Engineer: The target is the phage antirepressor protein KilAC domain-containing protein from Paenibacillus, possibly just one domain of it.

Target sequence: MSQPQKYLSTSALAKELKLQAKDLFGTLQEKGFIDRDNDNWVLTDKGKEIGGILKTHPQHGTYIAWEENIKNELTATLEENKLINATALSQHF

Starting binder sequence: SIDDPEVEAARKNLSDDPDELIRTAKKVARRLKRYARGKLKSDAEMYAAVLKQIIAAGLSPDELRAHLKQLLFEMFDFWDEVKAAN

Analyst: Every structure and outcome here is computed, and none is measured.

Engineer: The first candidate has Met46Asp and Glu74Leu. The binder's Met46 packs against the target's Lys22, Arg36 and Trp41, and Glu74 against its Gln20. Is the pair likely to strengthen binding?

Analyst: Yes, the predictions suggest so, and both carry forward. Asp46 forms a salt bridge with the target's Arg36, while Leu74 touches its Gln20 and Lys22. Either the charge pairing or the added packing could explain the gain.

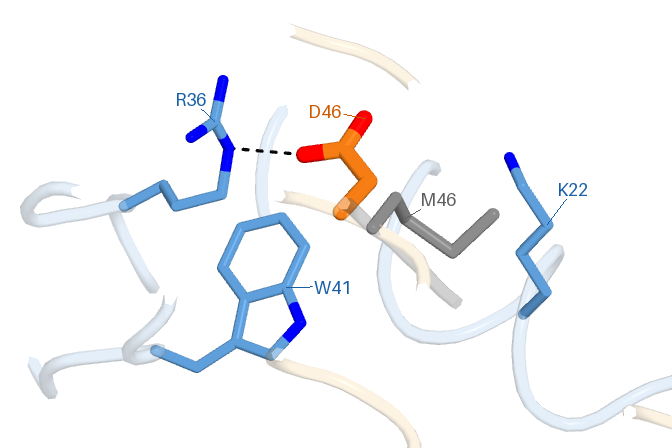
Met46Asp beside the target's Lys22, Arg36 and Trp41, with the old side chain gray, the new one orange and target residues blue. Only one of the repeated predictions is pictured each time, with dashes for its possible hydrogen bonds; the text counts only contacts that most of the models share.

Engineer: Next come Gln53Val, Leu59Ser, His67Leu and Leu74Gln. Gln53 packs on the target's Phe25, Trp41 and Tyr63 and hydrogen-bonds to its Ile64 backbone. Leu59 grazes the target's Ser9 and Ser11, His67 bonds to its Ser11 backbone, and Leu74 meets its Gln20 and Lys22. Do these improve or spoil binding?

Analyst: They are predicted to spoil it badly, leaving no reliable binding pose. Valine and leucine cannot make the side-chain hydrogen bonds of Gln53 and His67, which may contribute.

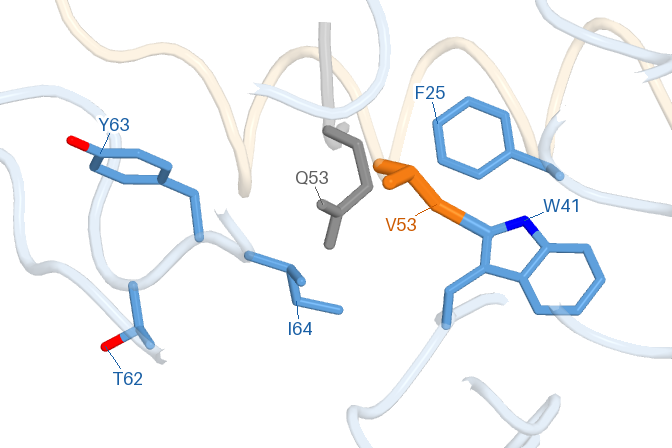
Gln53Val with the target's Phe25, Trp41, Tyr63 and Ile64.

Engineer: Glu45 forms a salt bridge with the target's Arg36 and touches its Asn38 and Asp39; Val50 rests on its Lys22, Phe25 and Trp41. Are Glu45Asn and Val50Ile a help, a hindrance or neither?

Analyst: A predicted hindrance. Ile50 keeps the same neighbors, but neutral Asn45 gives up the salt bridge, and the binder's Ser42 loses a backbone hydrogen bond to the target's Arg36. That looser grip is a plausible cause.

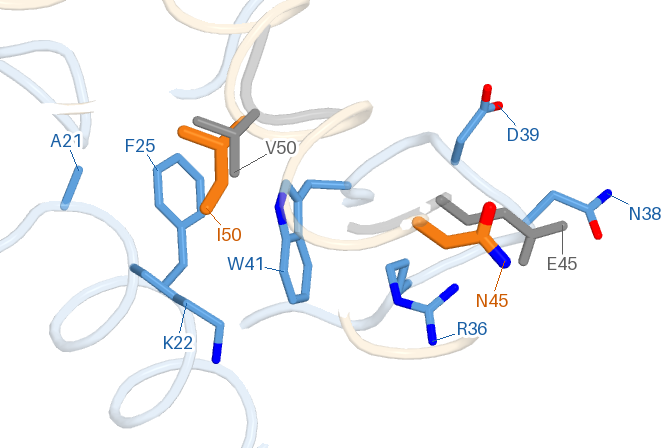
Val50Ile and Glu45Asn with the target's Phe25, Arg36 and Trp41.

Engineer: Ala48 brushes the target's Asp39, and Ala56 sits against its Gly61 and Tyr63. Are Ala48Arg and Ala56Leu likely to strengthen binding?

Analyst: No, they are predicted to weaken it greatly, and no convincing complex emerges. Leucine may be too bulky where alanine lies so close to the target, though the arginine could also be responsible.

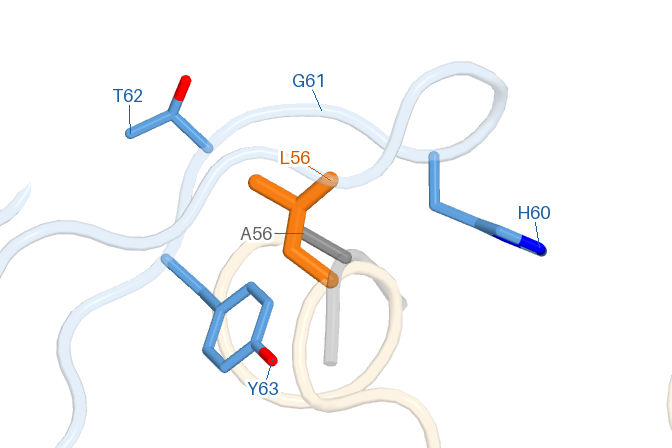
Ala56Leu, overlaid on the earlier pose, near the target's Gly61 and Tyr63.

Engineer: Do Ala48Gly and Ile55Met improve or spoil binding? Ala48 and Ile55 only skim the target's Asp39 and His60, respectively.

Analyst: They are expected to spoil it severely, with no dependable pose. Such light contacts don't explain that, although glycine might destabilize the binder's third helix, which holds both positions.

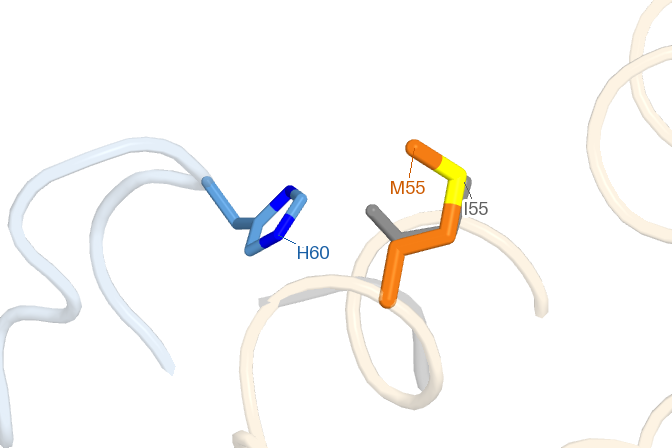
Ile55Met beside the target's His60.

Engineer: What is your verdict on Ser42Trp, Tyr47Lys, Glu63Arg and Gln70Arg? Ser42 hydrogen-bonds to the target's Arg36, Tyr47 packs on its Lys22, and Glu63 pairs with its Lys15. Gln70 touches the target's Gln20 and bonds to its Ala21 backbone.

Analyst: A major hindrance in the prediction, which finds no trustworthy pose. The added positive charges face a lysine-bearing surface, so repulsion is plausible, and the serine hydroxyl is gone too.

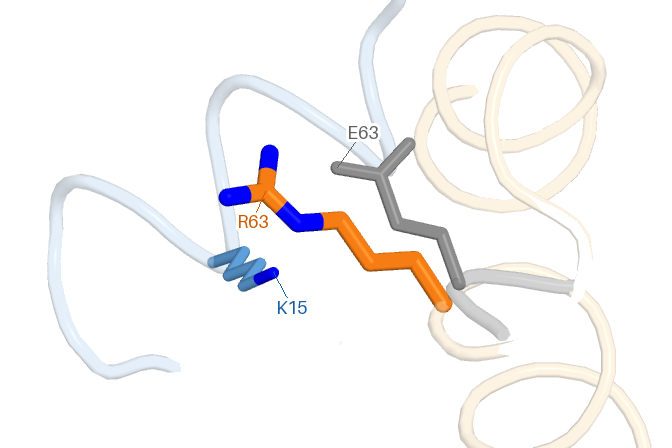
Glu63Arg, overlaid on the earlier pose, near the target's Lys15.

Engineer: Now Glu45Asp, Asp46Ala, Ala48Gln and Leu74Ile. Glu45 and Asp46 both pair with the target's Arg36, Ala48 grazes its Asp39, and Leu74 meets its Gln20 and Lys22. Are these predicted to strengthen binding?

Analyst: No, they are expected to weaken it greatly, and the placement becomes uncertain. Shortening one acid and removing the other may leave the target's Arg36 without a good partner.

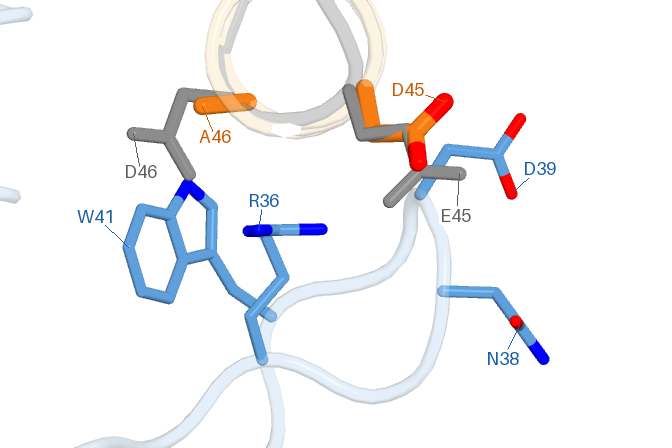
Glu45Asp and Asp46Ala, overlaid on the earlier pose, around the target's Arg36.

Engineer: With Asp46 bridging to the target's Arg36 and Ala48 just reaching its Asp39, do Asp46Glu and Ala48Arg improve or spoil binding?

Analyst: They are predicted to spoil it sharply, with no credible pose. Both charges look complementary, so charge matching alone seems insufficient. Arg48 has now appeared in two much poorer candidates, though never alone.

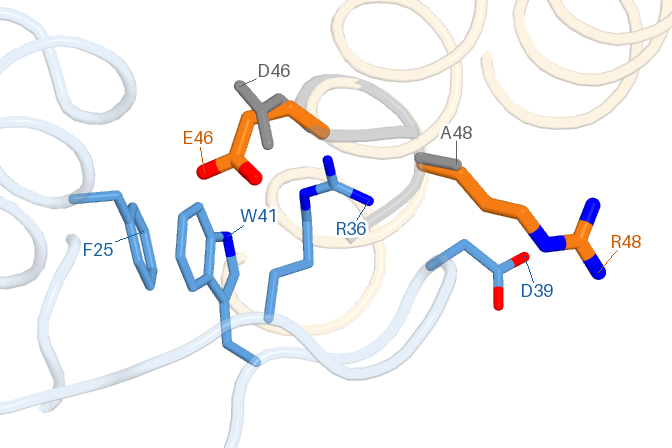
Asp46Glu and Ala48Arg, overlaid on the earlier pose, near the target's Arg36 and Asp39.

Engineer: Ser42 and Glu45 both hold the target's Arg36, by hydrogen bonds and a salt bridge. Do Ser42Leu and Glu45Asp help or hinder?

Analyst: They are expected to hinder greatly, and the binder finds no clear position. Leucine has no hydroxyl and aspartate has less reach, so both could loosen that hold.

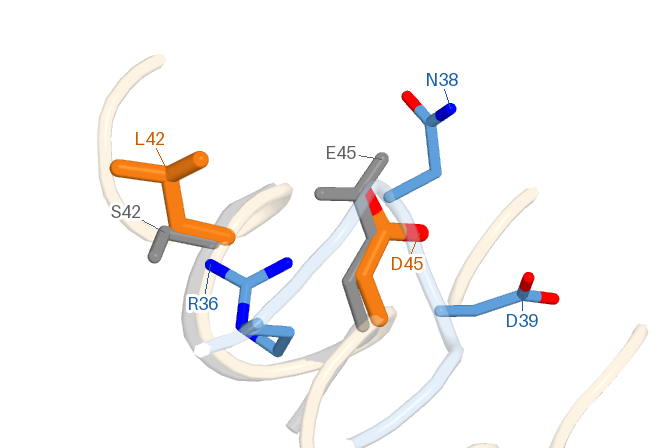
Glu45Asp and Ser42Leu, overlaid on the earlier pose, near the target's Arg36 and Asn38.

Engineer: Are Ser42Gln and Lys52Gly likely to strengthen binding? Ser42 bonds to the target's Arg36, while Lys52 pairs with its Asp39 and hydrogen-bonds to that residue's backbone and to its Asn40.

Analyst: No, they are predicted to weaken it drastically; no pose is reliable. Glycine removes all those lysine interactions and may soften the helix, while glutamine may be too long to replace serine.

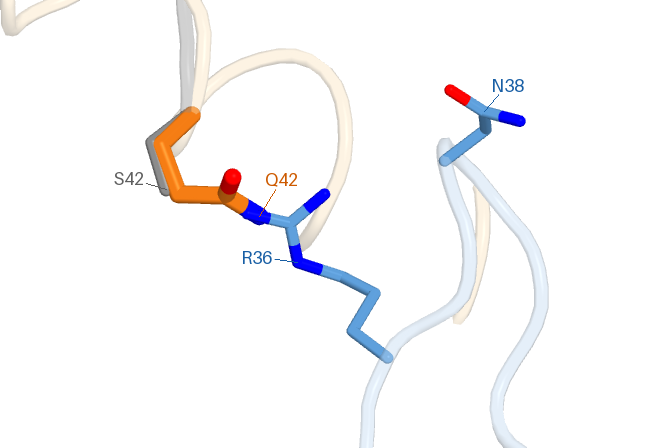
Ser42Gln, overlaid on the earlier pose, near the target's Arg36 and Asn38.

Engineer: Do Glu45Asp and Ala56Phe improve or spoil binding? Glu45 pairs with the target's Arg36, and Ala56 nestles against its Gly61 and Tyr63.

Analyst: They spoil it badly in the prediction, which settles on no firm pose. The ring may crowd the target, but the shortened acid is also suspect.

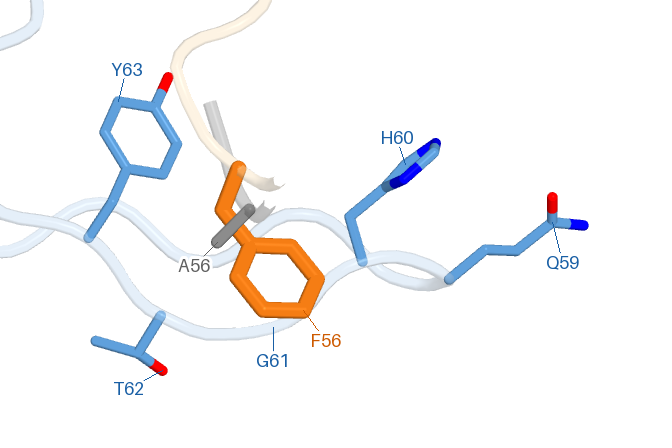
Ala56Phe, overlaid on the earlier pose, near the target's Gly61 and Tyr63.

Engineer: Ala49 packs against the target's Asp39, Asn40 and Trp41, and Leu59, in a loop, skims its Ser9 and Ser11. Your verdict on Ala49Arg and Leu59Gly?

Analyst: A large predicted hindrance, without a convincing complex. Arginine probably cannot fit the alanine's snug space, and glycine may loosen the loop.

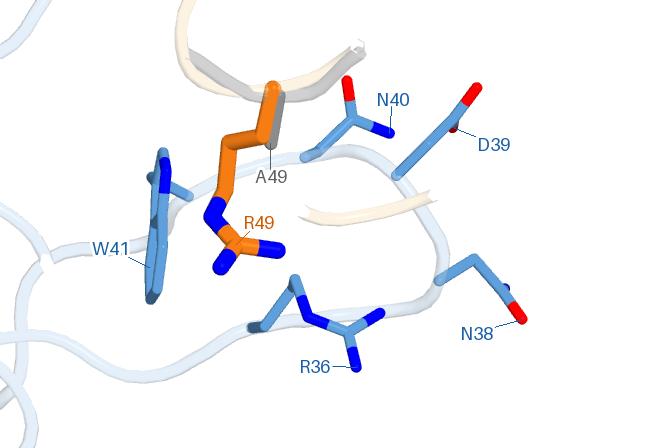
Ala49Arg, overlaid on the earlier pose, near the target's Asp39, Asn40 and Trp41.

Engineer: Next are Ser42Thr, Glu45Asp, Ala56Glu and Gly58His. Ser42 and Glu45 hold the target's Arg36, Ala56 meets its Gly61 and Tyr63, and Gly58 brushes its His57. Are they predicted to strengthen binding?

Analyst: No, much weaker binding is expected, with no dependable pose. Crowding at position 56 and lost reach at 45 would fit the earlier results, but neither is isolated.

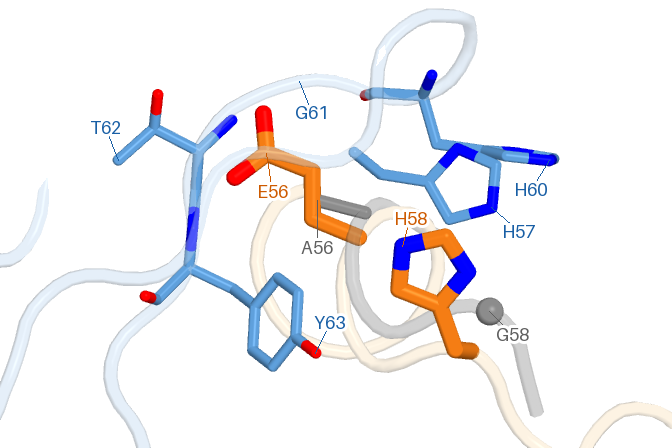
Ala56Glu and Gly58His, overlaid on the earlier pose, near the target's His57, Gly61 and Tyr63.

Engineer: Do Asp46Ala, Ala48Phe, Val50Gly and Gln53Met improve or spoil binding? Asp46 pairs with the target's Arg36 and Ala48 grazes its Asp39. Val50 and Gln53 cover its Phe25 and Trp41, with Gln53 also bonding to its Ile64 backbone.

Analyst: They are predicted to spoil it severely, leaving the placement unresolved. Glycine strips packing from the aromatic patch and methionine lacks the bonding amide, both plausible costs.

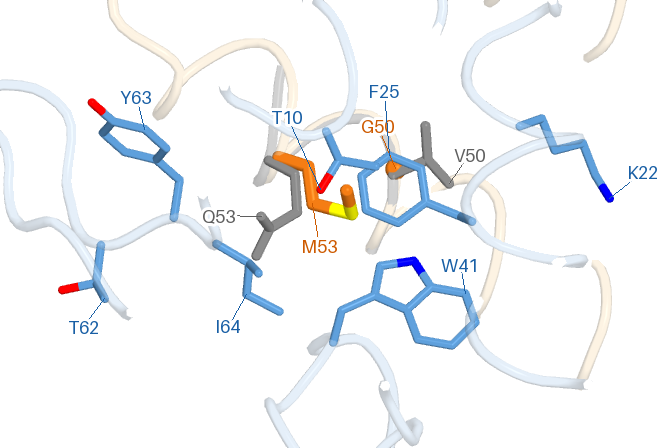
Gln53Met and Val50Gly, overlaid on the earlier pose, near the target's Phe25, Trp41 and Ile64.

Engineer: Are Val50Ile, Ala57Glu, Leu59Glu and Leu74Ala a help or a hindrance? Val50 rests on the target's Lys22, Phe25 and Trp41, and Ala57 on its Tyr63. Leu59 skims the target's Ser9 and Ser11, and Leu74 meets its Gln20 and Lys22.

Analyst: A predicted help, making this the best design so far. Glu57 hydrogen-bonds to the side chain and backbone of the target's Ser11, and Glu59 to its Ser9. Ile50 adds contact with the target's Ala21, while Ala74 hardly reaches its Gln20. The new hydrogen bonds may outweigh the loss of Lys52's salt bridge to the target's Asp39. Ile50 also featured in a poorer candidate, so its own contribution is unclear.

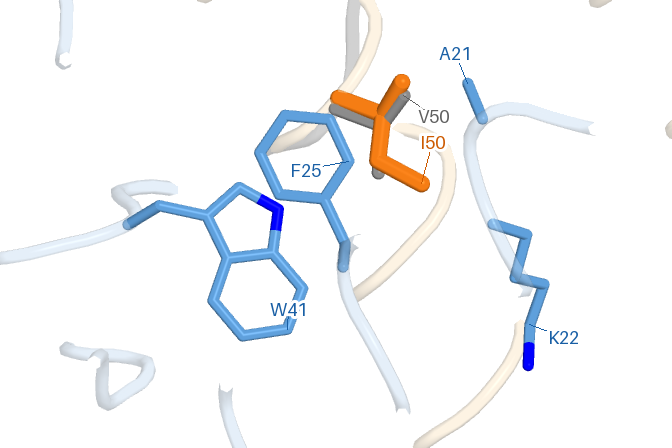
Val50Ile with the target's Ala21, Lys22, Phe25 and Trp41.

Engineer: From there, are Ala48Glu, Gln53Ser, Glu57Gln and His67Ser likely to strengthen binding? Ala48 brushes the target's Asp39, Gln53 spans its aromatic patch and bonds to its Ile64, and Glu57 and His67 both contact its Ser11.

Analyst: No, they are predicted to weaken it greatly. Gln57 still bonds to the target's Ser11, Ser67 bonds to its Lys15, and Glu48 remains marginal. Ser53, however, scarcely reaches the aromatic rings and loses the backbone bond, a likely cost.

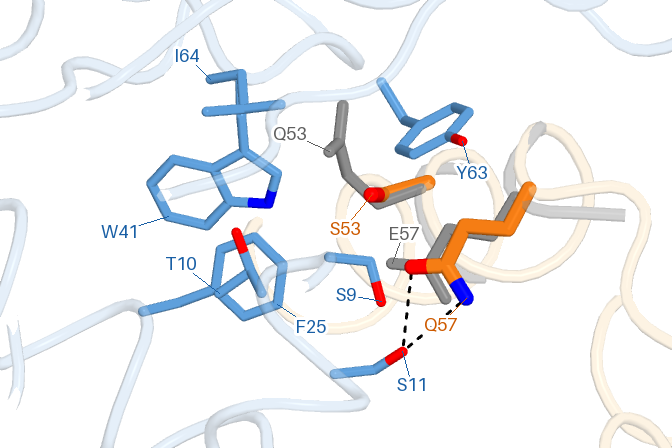
Glu57Gln and Gln53Ser with the target's Ser9, Ser11, Phe25, Trp41 and Tyr63.

Engineer: Asp46 now pairs with the target's Lys22 and Arg36 and touches its Trp41, while Glu63 pairs with its Lys15. Do Asp46Tyr and Glu63Arg improve or spoil binding?

Analyst: They are expected to spoil it badly, with no credible pose. Both remove salt bridges, and Arg63 may also repel the target's Lys15.

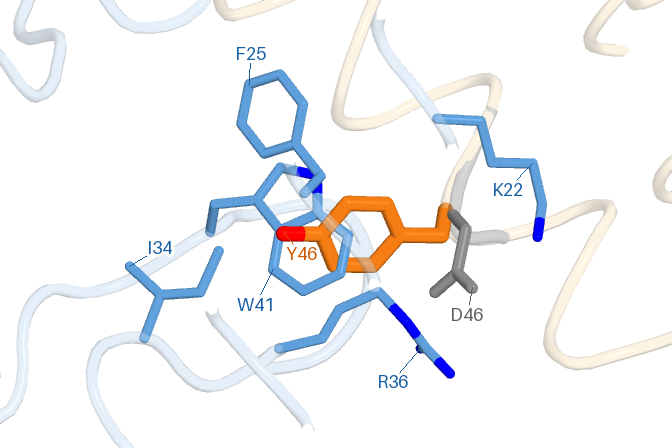
Asp46Tyr, overlaid on the earlier pose, near the target's Lys22, Arg36 and Trp41.

Engineer: Asp46 has those same partners, and Ala48 still grazes the target's Asp39. What is your verdict on Asp46Met and Ala48Thr?

Analyst: A predicted help, and both are kept. Met46 packs on the target's Arg36 and Thr48 on its Asp39, and the binder's Lys52 regains its salt bridge to Asp39. A closer fit on that loop may be the reason. Methionine and aspartate each appear at 46 in an improved candidate, so an acid there seems optional.

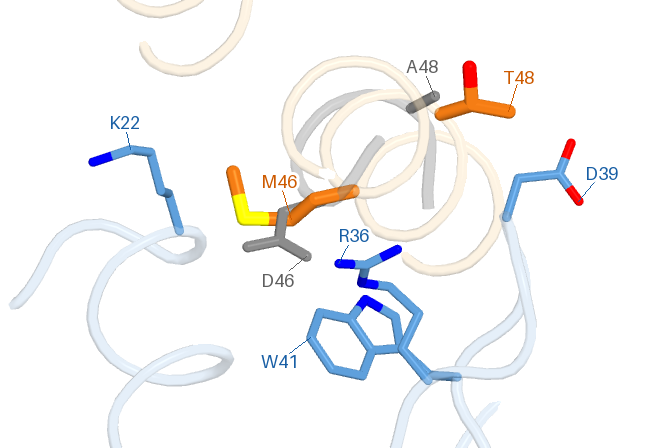
Asp46Met and Ala48Thr with the target's Lys22, Arg36, Asp39 and Trp41.

Engineer: Which design is best overall?

Analyst: That one, which is predicted to bind far better than the start, with a confidently modelled interface. Its net mutations are Ala48Thr, Val50Ile, Ala57Glu, Leu59Glu and Glu74Ala.

Final binder sequence: SIDDPEVEAARKNLSDDPDELIRTAKKVARRLKRYARGKLKSDAEMYTAILKQIIAEGESPDELRAHLKQLLFAMFDFWDEVKAAN

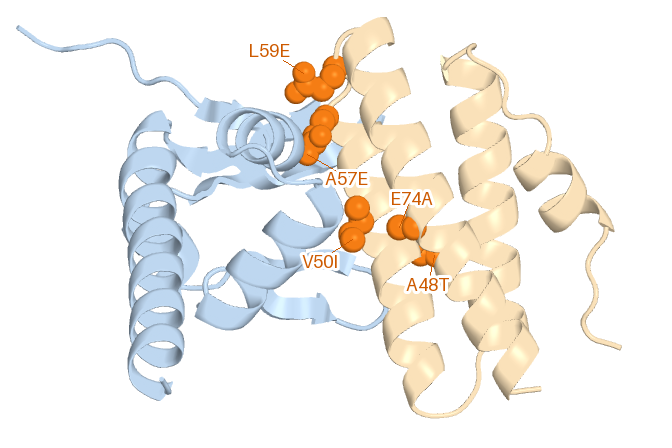
The final complex, with the target pale blue, the binder pale orange and side chains differing from the start as orange spheres.

Engineer: What does this target want from a binder?

Analyst: The predictions favor an interface carried by the binder's third helix. Nonpolar Ile50 and the long, polar Gln53 cover the target's Phe25 and Trp41, with Gln53 also bonding to its Ile64 backbone. Small alanines at 49 and 56 allow a close approach. Ser42 and Glu45 hold the target's Arg36, while Lys33, Thr48 and Lys52 engage its Asp39. Glutamates at 57, 59 and 63 suit the target's Ser11, Ser9 and Lys15, respectively.

The predictions disfavor bulk at 49 and 56, glycine within that helix, a shorter or neutral residue at 45, arginine at 48 or 63, and replacing Ser42 or Gln53. Since every mutation came with others, these preferences remain inferences from combinations.